The starting design is a nanobody set against a DUF721 domain-containing protein.

Target sequence: MKRIKDILNSVIEDIGIKKRVEVAEFVNFAQDFFFRNFGEEITHLFVKKKVLFVGVKSPALRTELQMKKLYLINKVNQEFGKEVIEDIRFIRGK

Starting nanobody: QVQLQESGGGLVQAGGSLRLSCAASGSISSDSSTTWYRQAPGKQREWVATMLDPDFILYASSVEGRFTLSRDNAKNTVYLQMNSLKPEDTAVYYCNLGRRYDDYWGQGTQVTVSS

Numbering is sequential along each chain, with no antibody scheme applied. All structures and binding effects here are computed predictions, and none comes from a laboratory test.

The nanobody sits where a target helix ends in a loop, from F35 to E41. Its framework Y37 hydrogen-bonds to the backbone there, R45 forms a salt bridge with target E40, and W47 rests on target F38, E41 and L61. The binder's S33, T35 and T50 hydrogen-bond to target R36 or N37. In CDR2, D53, F56 and L58 lie along the target's helical stretch from E64 to L72, while R100 in CDR3 reaches target E79.

Q: The binder's D55, in CDR2, only grazes target K68. Is D55S positive, negative or null for affinity?

A: Positive, by prediction, and the mutation is carried forward. The serine lightly brushes target K68 and Y71, while the binder's F56 gains packing on target F38 and L58 on K68, though T35 and R99 lose hydrogen bonds to target R36. A small neutral residue may let the loop settle more closely.

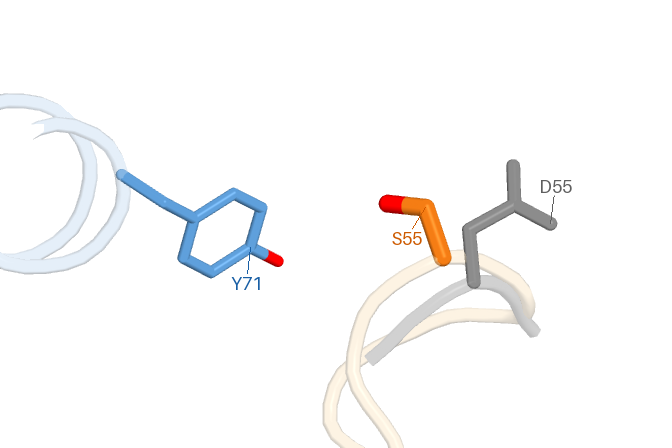
D55S beside target Y71, with the old side chain gray, the new one orange and target residues blue. These views use one predicted model apiece and draw its polar contacts as dashes; a bond that most other predictions lack is treated as absent in the text.

Q: The binder's S33, in CDR1, hydrogen-bonds to target R36 and N37. Does binding get worse or better with S33N?

A: Most likely neither, by prediction, so serine stays. The asparagine packs on target N37 without those bonds, but the binder's T35 gains one to N37, which may compensate.

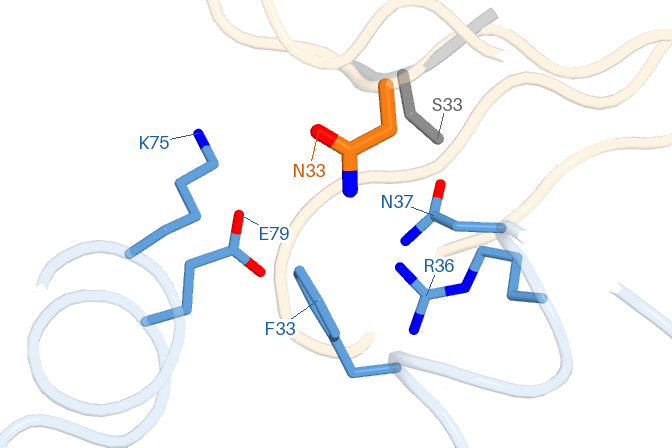
S33N with target F33, R36, N37, K75 and E79.

Q: The binder's D31 skims target K75, D53 hydrogen-bonds to and packs on target Y71, and R100 now lies against target F29. What do D31F, D53W and R100G together do to binding?

A: They are predicted to impair it severely and are dropped. No reliable placement of the nanobody emerges. Exchanging acids for bulky rings while loosening CDR3 may be too disruptive, but no one mutation can be blamed.

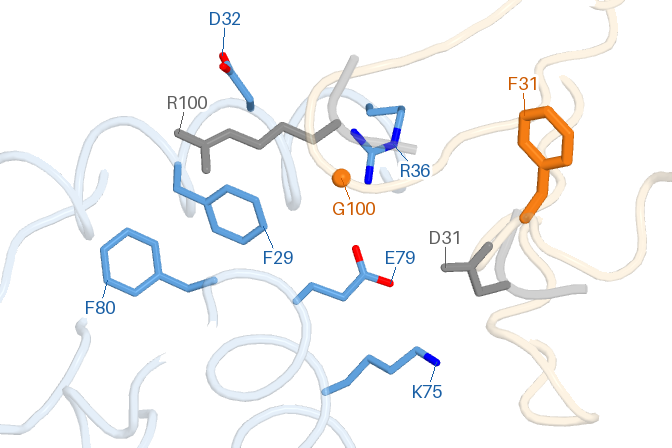
R100G and D31F with target F29, D32, R36, K75, E79 and F80.

Q: The binder's T35 is in slight contact with target R36 and N37. F56 packs on target F38, K68, Y71 and L72, and L58 on F38, E64, L65 and K68. True or false: T35K, F56Y and L58M together strengthen binding.

A: False; predicted binding gets much weaker, and the mutant is set aside. The lysine presses on target R36 and N37, the tyrosine keeps only K68, and the methionine loses K68. Positive charge beside an arginine and thinner CDR2 packing could both contribute.

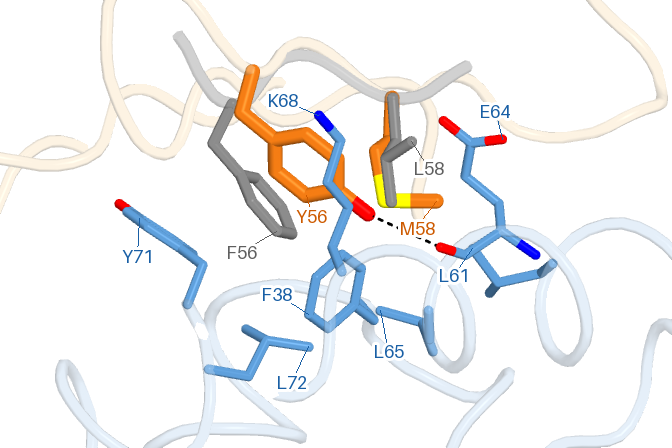
L58M and F56Y with target F38, L61, E64, L65, K68, Y71 and L72.

Q: The binder's N96, at the base of CDR3, hardly touches target R36. How does N96Y affect the thermodynamic favourability of binding?

A: It is computed to fall sharply, so asparagine stays. The ring packs on target R36, but the binder's F56 loses target F38. Bulk here may nudge the nanobody out of its fit elsewhere.

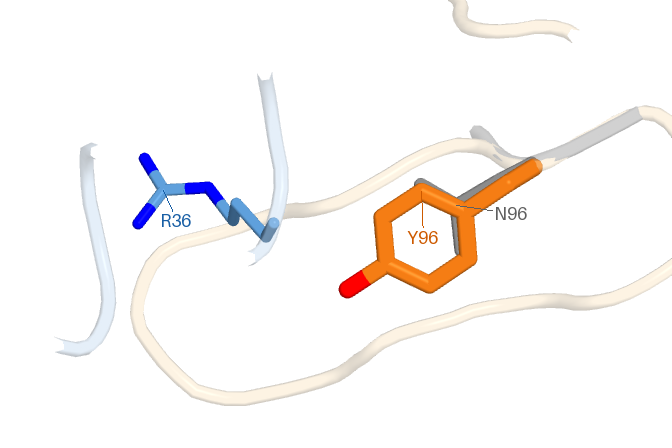
N96Y with target R36.

Q: The binder's T50, in CDR2, hydrogen-bonds to the backbone of target N37 and packs on N37 and F38. R100 rests on target F29, and D103 on R36. Does a mutant with T50A, R100Y and D103G bind less or more avidly than the best design so far?

A: Far less avidly, in the prediction, and it is discarded. The alanine keeps only target F38, the tyrosine and glycine find no lasting contact, and the binder's F56 and L58 lose some packing. Removing a hydroxyl near N37 and an acid near R36 could each matter.

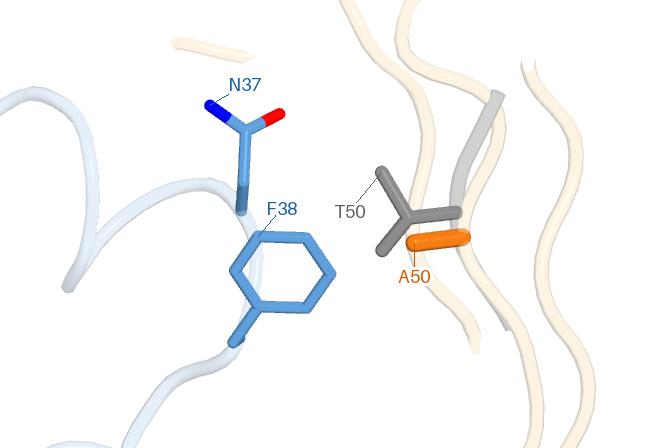
T50A with target N37 and F38.

Q: The binder's F56 spans target F38, K68, Y71 and L72. How does F56I rate for affinity: positive, negative or null?

A: Negative, by prediction, so it is not kept. Isoleucine reaches only target K68 and Y71. The binder's Y37 loses its bond to target G39 and L58 loses L65, despite gains at D31, L52 and R99. Isoleucine seems to give up the ring's broad packing without offering a polar contact in exchange.

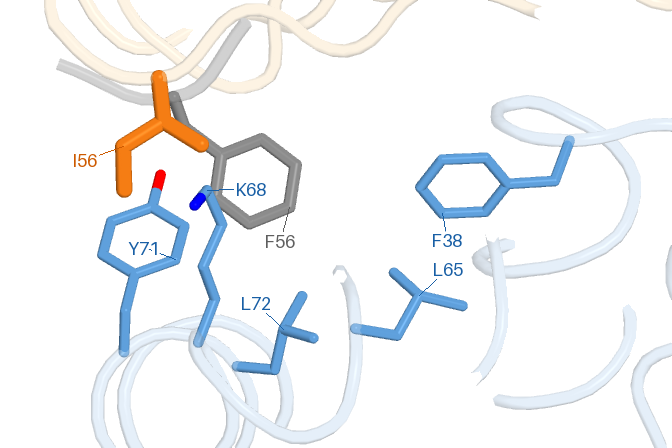
F56I with target F38, L65, K68, Y71 and L72.

Q: The binder's T50 bonds to the backbone of target N37 and nestles against N37 and F38. Is binding worse or better with T50H?

A: Much worse, according to the model, and threonine stays. Histidine keeps the backbone bond and the F38 contact, but the nanobody shifts. Its Y37 bonds to target E41 and lets go of the backbone at F35, R36 and G39. The ring is probably too large for the original seating.

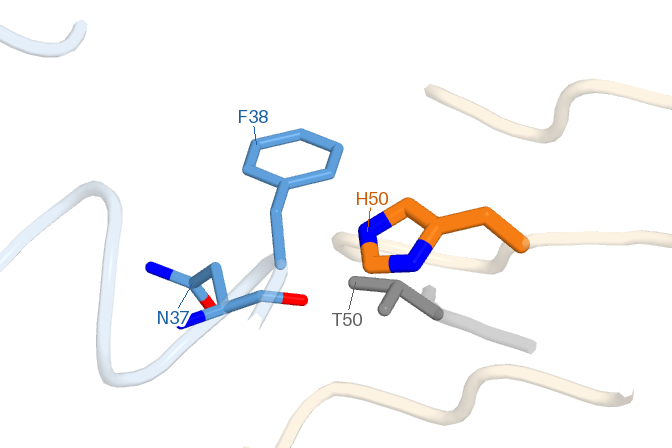
T50H with target N37 and F38.

Q: What does T50K, replacing that same threonine against target N37 and F38, do to binding?

A: It is predicted to impair binding greatly and is rejected. The model cannot place the nanobody with confidence. A long, charged side chain probably has neither room nor a partner in this spot.

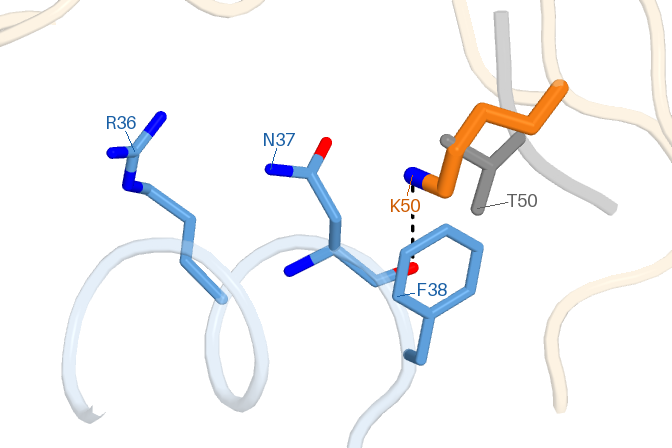
T50K with target R36, N37 and F38.

Q: The binder's G98, in CDR3, just brushes target R36. True or false: G98L strengthens binding.

A: False; modelled binding gets far weaker, so glycine stays. Leucine packs on target R36, but the binder's F56 loses target F38 and L58 loses K68. As with N96Y, added bulk near R36 seems to unsettle CDR2.

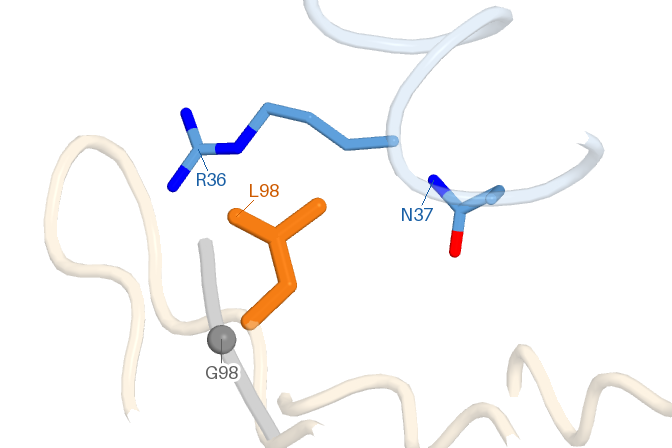
G98L with target R36 and N37.

Q: The binder's R100 leans on target F29. How does R100S affect the favourability of binding?

A: It is essentially unaffected in the prediction, and arginine is retained. Serine gives up F29 and only grazes target R36, suggesting that the arginine's packing on F29 adds little.

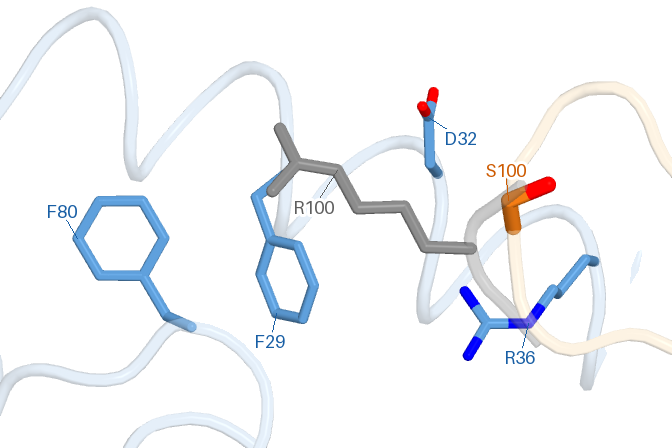
R100S with target F29, D32, R36 and F80.

Q: The binder's R99, in CDR3, makes only glancing contact with target R36. Does the R99Y mutant bind less or more avidly than the best design so far?

A: More avidly, by prediction, and R99Y joins D55S. The tyrosine packs on target E79. The binder's T35 gains hydrogen bonds to target R36 and N37, and the D31 backbone gains one to K75, though L58 loses F38. The ring may give CDR3 a resting place while removing positive charge near R36.

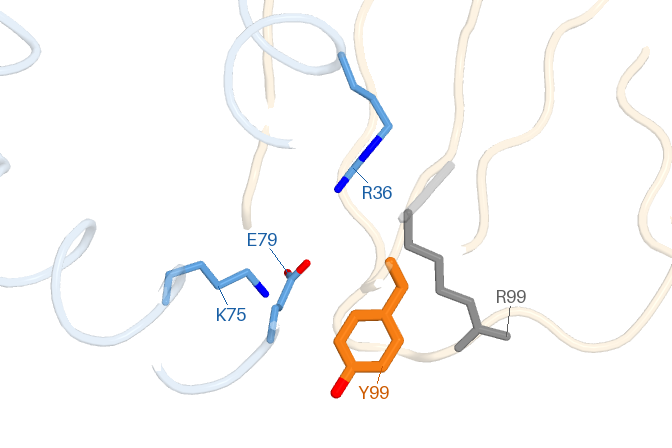
R99Y with target R36, K75 and E79.

Q: The binder's Y101, also in CDR3, packs on target F29. Would you rate Y101F positive, negative or null for affinity?

A: Null, by prediction, so the best design so far is unchanged. Phenylalanine keeps F29 and adds target F80. Either ring seems to suit this aromatic patch, with the hydroxyl mattering little.

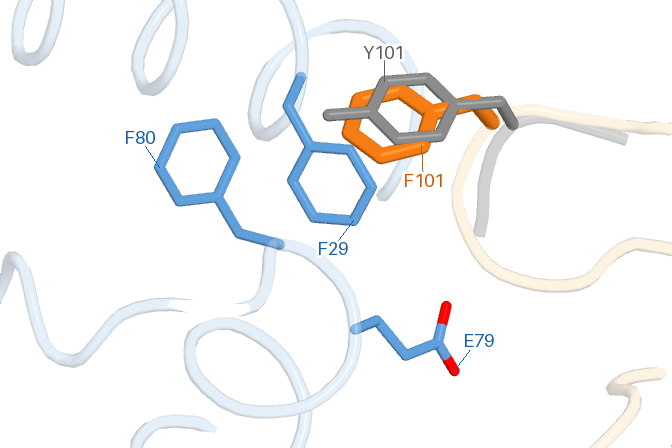
Y101F with target F29, E79 and F80.

Q: The binder's G98 still sits at the fringe of target R36. Does binding get worse or better with G98D?

A: Far worse, in the prediction, and it is dropped. No dependable complex emerges, although an acid might seem a natural partner for arginine. Since leucine also fares badly, the loop probably needs glycine's small size or backbone freedom.

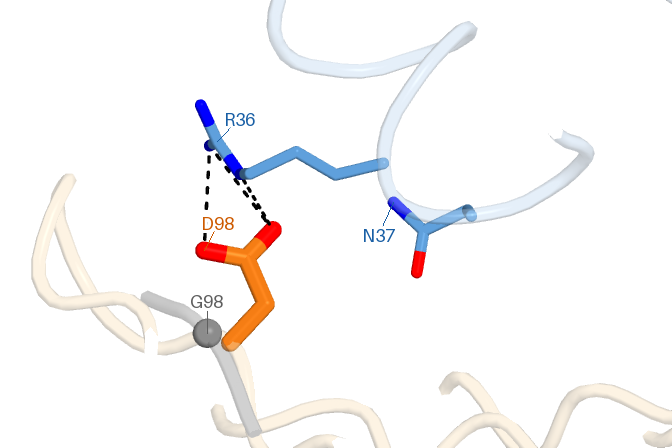
G98D with target R36 and N37.

Q: The binder's T50 still combines packing on target N37 and F38 with a bond to the N37 backbone. What does T50I do to binding?

A: It is computed to impair binding heavily, so threonine stays. Isoleucine preserves the packing but cannot make the hydrogen bond. The binder's T35 and W47 also lose bonds to the target backbone, and F56 loses target F38. Across the mutants, this position seems to need both compactness and a hydrogen-bonding group.

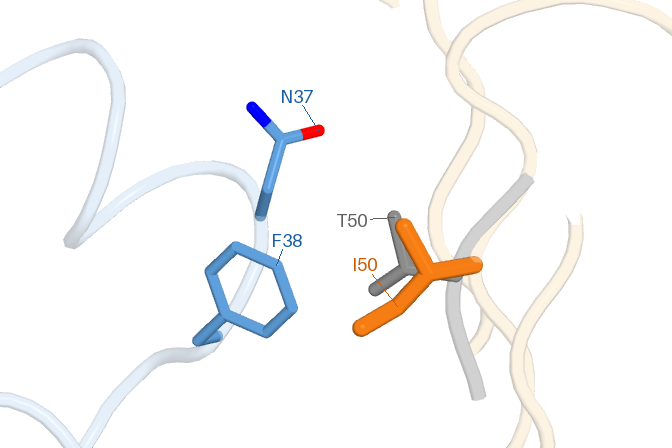
T50I with target N37 and F38.

Q: The binder's D53 bonds to and packs on target Y71, G98 skims target R36, and R100 now hydrogen-bonds to and packs on target E79. True or false: D53Y, G98D and R100Y together strengthen binding.

A: False; predicted binding gets much weaker, with no trustworthy placement, and all are discarded. G98D does this by itself, so the mutant says little about either tyrosine.

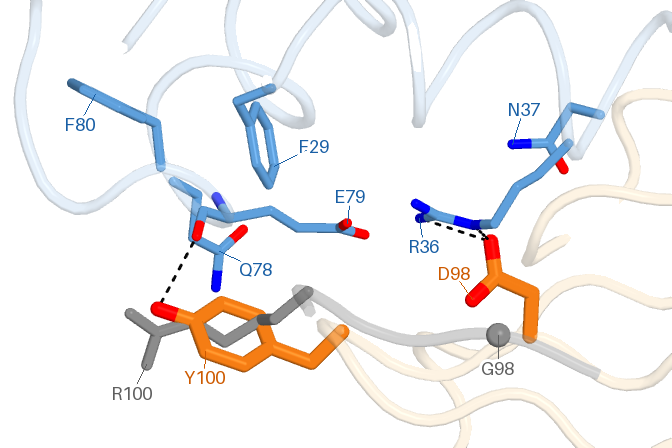
R100Y and G98D with target F29, R36, N37, Q78, E79 and F80.

Q: The binder's T35 hydrogen-bonds to target R36 and N37, F56 covers target F38, K68, Y71 and L72, and Y101 rests on target F29. How do T35V, F56Q and Y101F together affect the favourability of binding?

A: It is predicted to go up, and all three are kept. Valine packs on target N37 without threonine's bonds, glutamine hydrogen-bonds to K68 while packing on Y71, and phenylalanine touches F29 and F80. The binder's L58 regains target F38, L52 reaches K75, and the W47 backbone bonds to E40. Y101F alone was neutral, so the gain probably involves the other mutations, but their shares cannot be separated.

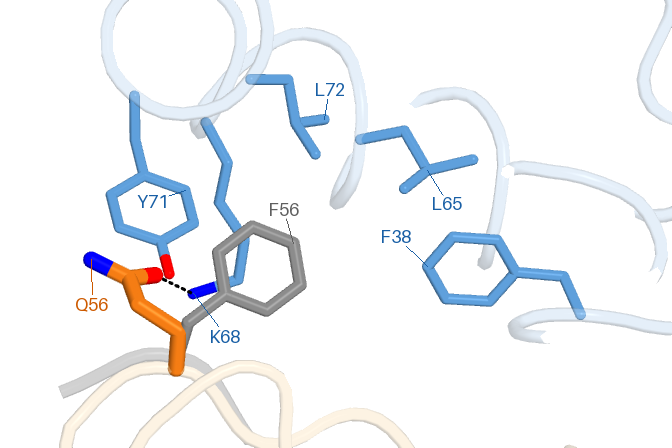
F56Q with target F38, L65, K68, Y71 and L72.

The best design overall carries T35V, D55S, F56Q, R99Y and Y101F. It is predicted to bind far better than the start, with a confidently modelled interface.

Final nanobody: QVQLQESGGGLVQAGGSLRLSCAASGSISSDSSTVWYRQAPGKQREWVATMLDPSQILYASSVEGRFTLSRDNAKNTVYLQMNSLKPEDTAVYYCNLGYRFDDYWGQGTQVTVSS

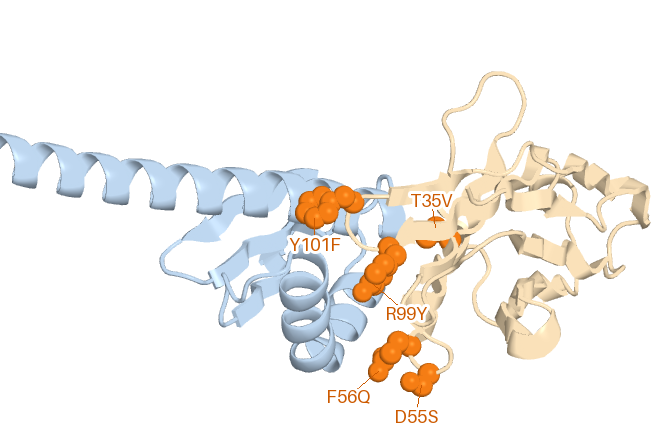
The final complex, with the target pale blue, the binder pale orange and side chains that differ from the start as orange spheres.

The predictions favor a close fit around target F35 to E41. The binder's Y37, W47 and T50 hydrogen-bond to the backbone there, with W47 and T50 also packing on target F38. Position 50 favors small, polar threonine over histidine, lysine and isoleucine.

Along the target's L61 to K75 stretch, they favor leucines at binder positions 52 and 58, D53 bonded to target Y71, and serine over aspartate at 55. Position 56 does well with a broad phenylalanine or, alongside V35 and F101, a glutamine bonded to target K68; isoleucine does less well.

In CDR3, they favor tyrosine at 99 against target E79 and an aromatic ring at 101 against target F29. Near target R36, they favor keeping the binder's N96 and G98. The things to avoid are bulk at 50, 96 or 98 and charge at 50 or 98, since a new local contact can come at the cost of the fit elsewhere.